The target is a spore coat protein U/FanG domain-containing protein from Alphaproteobacteria.

Target sequence: MKPYLAHIGIAALGCVLIADPAAAQQSTQFQVSMTIQAECRLTSASDLAFGNTGVIQAAITSTSTIGVQCTNTTPYNIGLNAGAGTGATVAARRLTSGAGATVVYELFRDPARSQIWGNTPGTDTLAGIGNGAVQSLTVYGRVPAQTTPAAGSYTDTVQVTVTY

Starting nanobody binder, numbered sequentially along the chain: QVQLVESGGGLVQAGGSLRLSCAASGFTAALTVIAWYRQAPGKEREWVAAITSYEDLIKYADSVKGRFTISRDNAKNTVYLQMNSLKPEDTAVYYCYVKLEGKYWGQGTQVTVSA

Predicted complex (target, then binder):
């Protein structure tokens, strides 16, 4: 006679359902928005000093920096005017003394000083593209050898323009 | 007069290639930033790529990096966009753009990429 049975108190796995599934959820949403327009800012323009000299028998060079910050991907042009010297051009800028004497100087956008930095987009401006950060641009200056005018202080003011 | 004229668009299957041209007149392209934009139906115009006078100033949108190549032929005053491994999401009208004293756009060229 074989005894039998395995009655198995199968634990009611249904009791495990006390942890409700998180299937009954309600959700909604709202939009948050912002519009960023293309913009450039000139953040800085350092002075360019050729320093002290006597007779200008050889070229004198110096540099300065211009900081520009444009929204990412924004094409821009940086222009330099001819300065305030009487009869100046972007190819022949003039430092001027209080007595009206002048020294010719040049500004370039390249370290070899072969490309005049002027003020006409598509011709002689520095063309760049914004990356959202401040970009530091170098102004390359030169005073060529020339007949040296009277001793004194010689200055000019150059306007920087960003177009975008 | 400043003018930009796009060409080279068309219908291509996914994985295919197209070369777009942007012929510039009235200014020297090598002395500016020339940018490519695209506009899909019902979407805003989006920037794709740009080229300046120096090679290390070439920029691409993340969505096209490694697939698109921008270049310039200075003798022809023309900028190119080589588009490889095209996807259906590249379907758009493609425009070239320059900022001088004013803003100048080409008329656009249609690119359609079929699945």
């Amino acid at each position: 006679m074989k005894p039998y049975l395995a009655h198995i108190g199968i634990a009611a796995l249904g009791c495990v359902l006390i942890a409700d599934p998180a299937a009954a959820q309600q959700s909604t949403q709202f939009q948050v928005s912002m519009t960023i327009q293309a913009e450039c800012r000139l953040t800085s323009a350092s002075d360019l000093a050729f320093g002290n000299t006597g007779v200008i028998q050889a070229a004198i060079t110096s540099t300065s920096t211009i900081g520009v910050q444009c929204t990412n991907t924004t094409p821009y042009n940086i222009g330099l005017n001819a300065g305030a010297g009487t009869g100046a051009t972007v190819a022949a800028r003039r430092l001027t003394s209080g007595a009206g004497a002048t020294v010719v100087y040049e500004l370039f956008r390249d370290p070899a000083r072969s490309q005049i930095w002027g003020n006409t987009p598509g011709t002689d401006t520095l063309a760049g593209i914004g990356n959202g950060a401040v970009q530091s641009l170098t102004v390359y200056g030169r005073v060529p050898a020339q007949t040296t005018p009277a001793a004194g202080s010689y200055t000019d003011t150059v306007q920087v323009t960003v177009t975008y | 007069q400043v003018q930009l004229v796009e060409s080279g668009g068309g219908l291509v299957q996914a994985g295919g290639s197209l070369r777009l041209s942007c012929a510039a007149s009235g200014f020297t392209a090598a002395l500016t930033v020339i940018a490519w934009y695209r506009q899909a139906p019902g979407k805003e115009r989006e920037w794709v790529a740009a080229i300046t006078s120096y090679e290390d100033l070439i920029k691409y949108a993340d969505s096209v990096k490694g697939r698109f190549t921008i270049s310039r032929d200075n003798a022809k005053n023309t900028v190119y966009l080589q588009m490889n491994s095209l996807k259906p999401e590249d379907t758009a009208v493609y425009y070239c753009y320059v900022k001088l004293e004013g803003k100048y756009w080409g008329q656009g060229t249609q690119v359609t990429v079929s699945a």

Every structure and binding outcome here is computed rather than measured.

Does changing T to S at position 32 and E to R at position 101 help, hurt or make no difference? Binder T32 grazes target A127, and binder E101 rests on target P121. The pair is predicted to help and joins the parent sequence, the best design so far. S32 makes only light contact, while R101 keeps P121 and hydrogen-bonds to the target's N119 backbone. Binder T28 and K59 gain hydrogen bonds to target G122 and N72. These bonds may explain the gain, though neither edit is tested alone.

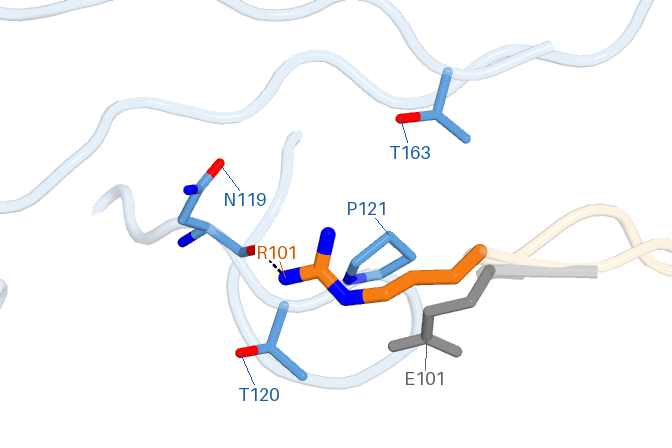
E to R at position 101 near target N119 and P121, with the old side chain gray, the new one orange and the target blue. Each close-up shows one of several predicted models, with close polar atoms joined by dashes; some don't hold up in repeat predictions, and the text doesn't count them.

How does S to R at position 32, with R to K at position 101, compare with the parent sequence? Binder S32 brushes target G122 and A127, and R101 holds target N119 and P121. The variant probably underperforms badly, and no reliable complex emerges. Arginine may be too bulky at 32, but the edits cannot be separated.

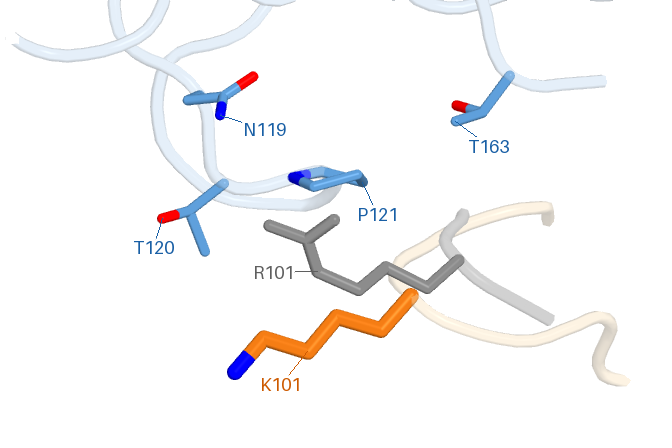
R to K at position 101 near target N119 and P121.

Would you expect K to F at position 99 to help the binder engage? Binder K99 lies against target T163 and Y164 and hydrogen-bonds to N77 and Y164. No, it should hinder engagement severely. The binder finds no convincing placement, perhaps because a rigid ring cannot fit where a flexible chain does.

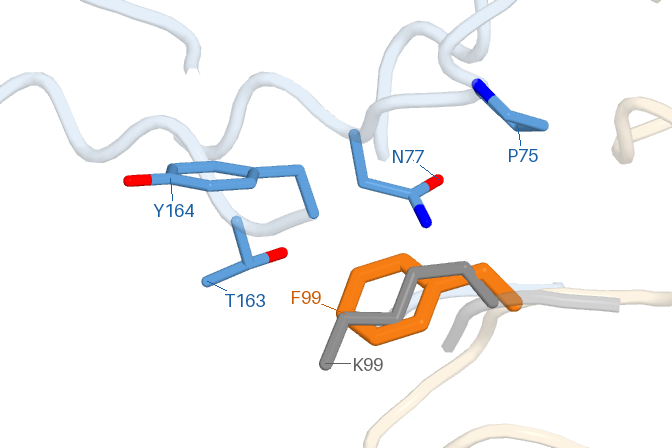
K to F at position 99 near target N77, T163 and Y164.

Suppose K to L at position 99 replaces that same lysine, with its contacts to target N77, T163 and Y164: is binding predicted to drop? No, it is predicted to rise, and the edit is kept. L99 retains the backbone hydrogen bond to N77 and nestles against target P75, Y76 and Y164, while binder Y54 gains contact with target L137. A compact nonpolar side chain seems to suit this ring-lined patch.

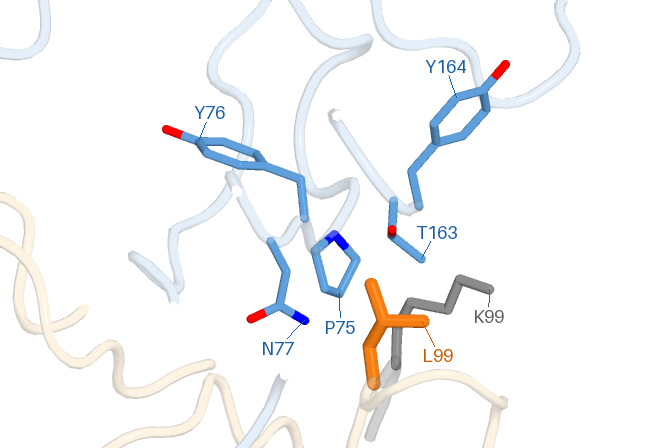
K to L at position 99 near target P75, Y76 and Y164.

Does Y to D at position 54 weaken or strengthen the grip? Binder Y54 leans on target L126 and L137. It weakens the predicted grip sharply. D54 forms a salt bridge with target R109, which apparently cannot repay the loss of a ring covering two leucines.

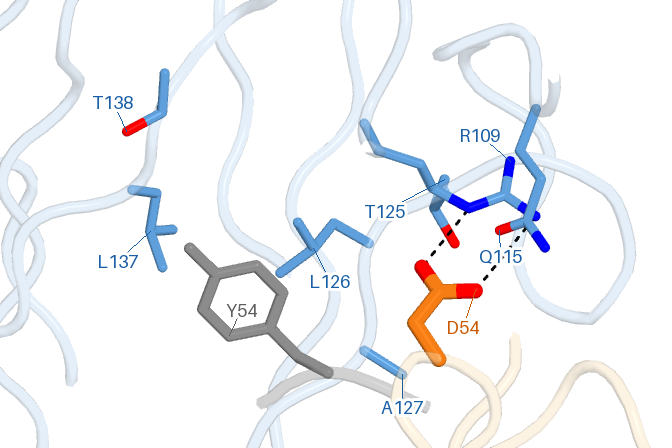
Y to D at position 54 near target R109, L126 and L137.

Does L to M at position 57 affect binding? Binder L57 has no lasting contact with the target. In the prediction it does not appear to, so the parent sequence stands. M57 makes no lasting contact either, which probably explains the indifference.

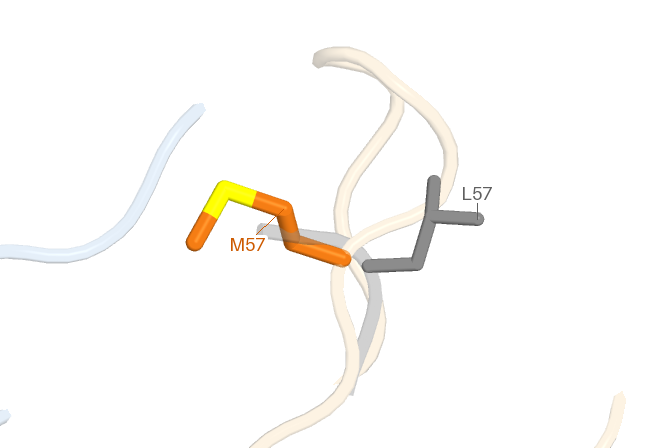
L to M at position 57, with no target residue close enough to draw.

How would you rate Y to T at position 54 together with L to D at position 100? Binder Y54 covers target L126 and L137, and L100 sits on target P121. The pair is predicted to hurt greatly, leaving no dependable binding arrangement. Both edits replace large side chains with small polar ones, plausibly stripping away two nonpolar contacts at once.

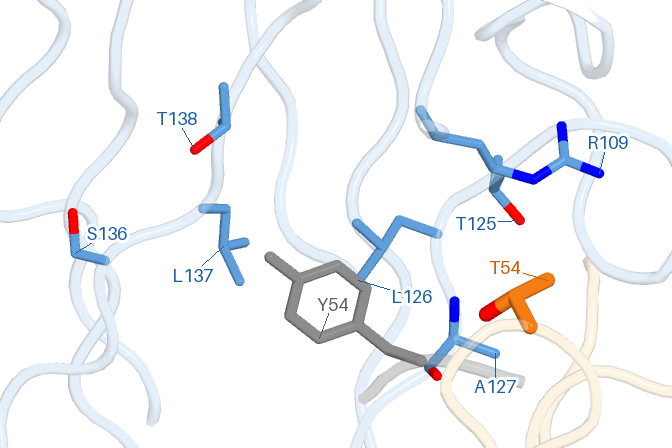
Y to T at position 54, overlaid on the parent's pose, near target L126 and L137.

How does R to S at position 101 measure up? Binder R101 bonds to the target's N119 backbone and touches P121. The variant probably matches the parent sequence and is not adopted. S101 only skims target P121 and T163, so the arginine's hydrogen bond looks dispensable here.

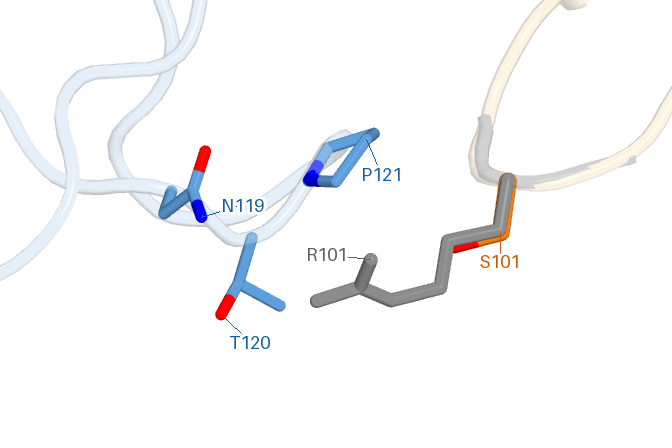
R to S at position 101 near target N119 and P121.

Should D to N at position 56 and L to Q at position 100 improve engagement? Binder D56 stays clear of the target, while L100 contacts target P121. No, they are expected to hinder it greatly. N56 remains out of contact and Q100 still meets P121, but binder K59 loses a hydrogen bond to the target's G130 backbone. Glutamine may be a poorer partner for proline, although the edit at 56 could also matter.

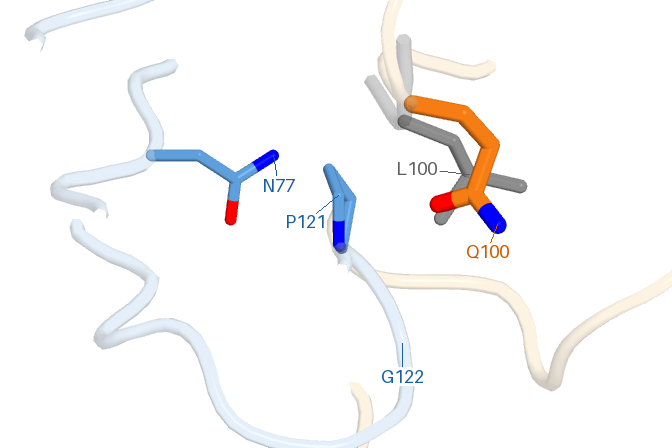
L to Q at position 100 near target P121 and G122.

With L to N at position 31 and L to E at position 57, is binding predicted to fall? Binder L31 touches target T123, and L57 has no steady partner. No, it is predicted to rise, and both edits carry forward. N31 stays against T123 and adds a hydrogen bond to its backbone, while E57 grazes target I129 and Q135. Binder T28 regains a backbone bond to target G122 that lapsed with the leucine edit at 99. Better pairing with this target loop is a plausible cause, though the credit cannot be divided.

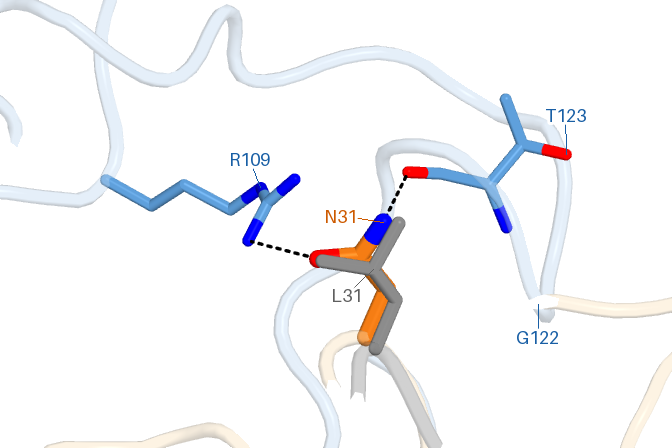
L to N at position 31 near target G122 and T123.

What happens to the grip with S to Y at position 32, S to L at position 53 and L to M at position 99? Binder S32 brushes target G122 and A127, S53 hydrogen-bonds to the A127 backbone, and L99 sits against target P75, Y76 and Y164. The predicted grip weakens drastically, with no trustworthy complex. Enlarging the two serines may crowd the area around A127, but any of the edits could contribute.

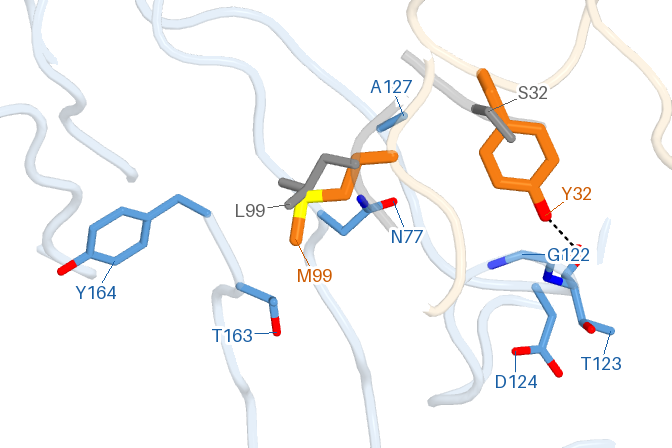
S to Y at position 32 and L to M at position 99 near target G122, A127 and Y164.

Is binding affected by N to D at position 31, S to D at position 32 and L to I at position 99? Binder N31 bonds to target T123, S32 skims G122 and A127, and L99 occupies the target's P75 patch. It seems so: modelled binding weakens greatly. I99 keeps leucine's contacts and D32 grazes A127, but D31 trades T123 for a salt bridge with target R109, and binder S53 loses its bonds to A127. Those lost backbone contacts may outweigh the new charge pair.

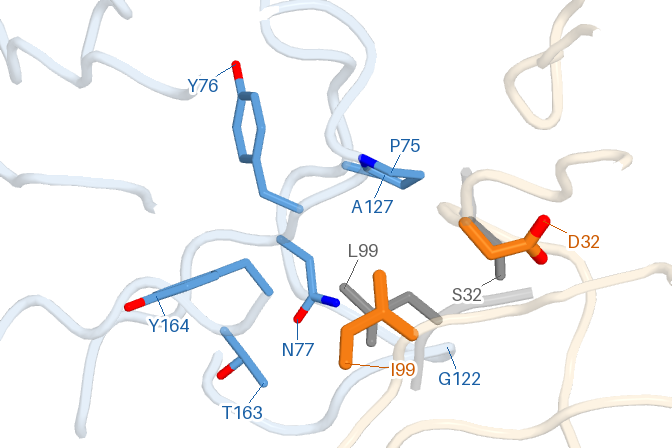
L to I at position 99 and S to D at position 32 near target P75, Y76 and A127.

Do N to Q at position 31, S to E at position 32 and L to P at position 99 help or hurt? The original binder residues meet target T123, A127 and the P75 patch respectively, and L99 also bonds to target N77 through its backbone. The edits are predicted to hurt badly, and no credible pose results. Proline lacks a backbone NH and could disrupt the N77 pairing, though this step does not isolate it.

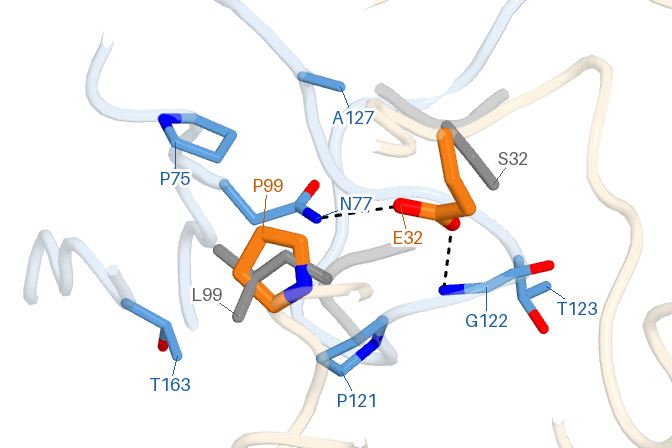
L to P at position 99 and S to E at position 32 near target N77, G122 and A127.

How do I to M at position 34, T to A at position 52 and E to L at position 55 compare with the parent sequence? Of these binder residues, only T52 steadily touches the target, at G128 and I129. The variant probably outperforms the parent and replaces it. A52 keeps both contacts, M34 and L55 make none, and binder A50 takes over from W47 against target I129. A smaller residue at 52 may allow a closer fit, but the contacts do not clearly explain the gain.

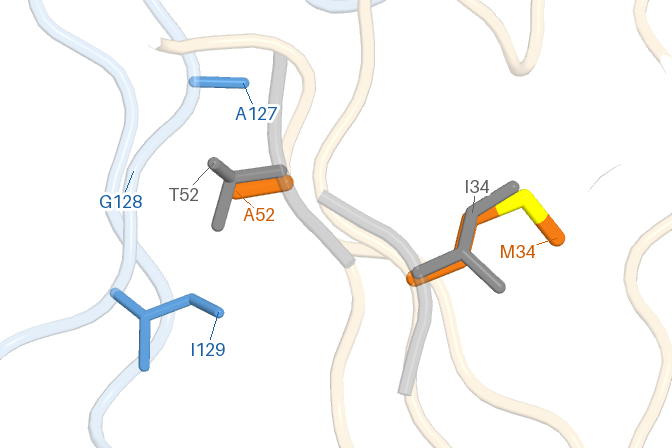
T to A at position 52 and I to M at position 34 near target G128 and I129.

Would you expect I to S at position 51 and L to K at position 100 to aid engagement? Binder I51 only grazes target I129, and L100 rests on target P121. No, they should hinder it severely. S51 still grazes I129, but K100 leaves P121 to bond with the target's G122 backbone, and binder T28 and R101 lose their hydrogen bonds. Lysine may unsettle the hold on this loop, and losing I51 could loosen the binder's own core.

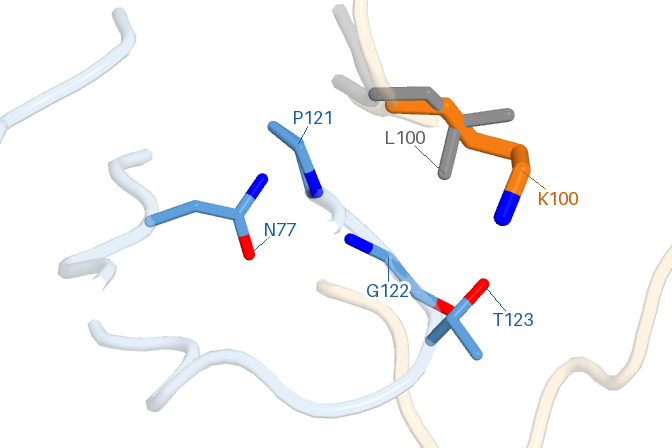
L to K at position 100 near target P121 and G122.

Assuming Y to I at position 54 and R to Y at position 101, is binding predicted to drop? Binder Y54 covers target L126 and L137 and pairs backbones with A127, while R101 holds target N119 and P121. Yes, it is predicted to drop. I54 contacts target R109 instead, and Y101 keeps P121 without the N119 bond. Since serine is tolerated at 101, losing the ring at 54 is the likelier cause.

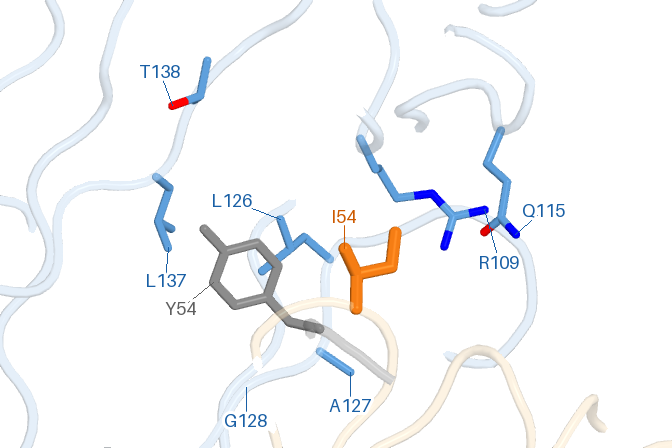
Y to I at position 54 near target R109, L126 and L137.

The best design overall is the parent sequence that gained M34, A52 and L55. It has a confidently modelled interface and is predicted to bind far better than the start.

Final sequence: QVQLVESGGGLVQAGGSLRLSCAASGFTAANSVMAWYRQAPGKEREWVAAIASYLDEIKYADSVKGRFTISRDNAKNTVYLQMNSLKPEDTAVYYCYVLLRGKYWGQGTQVTVSA

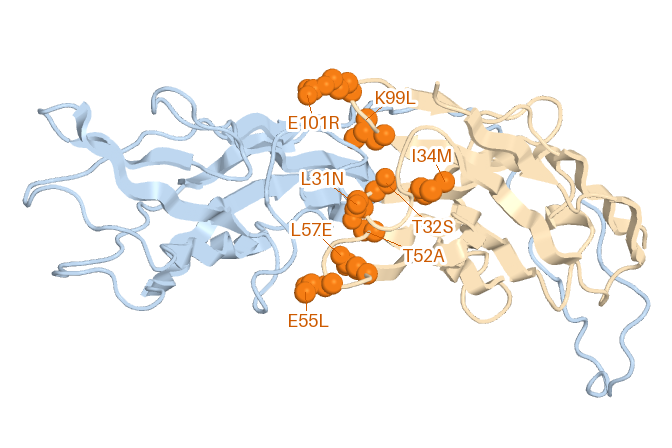
The final complex, with the target pale blue, the binder pale orange and side chains that differ from the start as orange spheres.

The predictions favor nonpolar contact at three binder positions: leucine at 99 against target P75, Y76 and Y164, tyrosine at 54 over target L126 and L137, and leucine at 100 on target P121. The evidence at 100 comes only from combined edits, as does the apparent preference for small residues at binder 32, 52 and 53, beside the target's A127 to I129 strand. Binder T28, N31, S53 and Y54 add hydrogen bonds to the target backbone, while positions 57 and 101 tolerate some change.

The predictions argue against phenylalanine at 99, removing the ring at 54, polar or charged residues at 100, and bulky or acidic ones at 32. They also discourage trading existing contacts for a salt bridge with target R109, since both variants that form one fare much worse.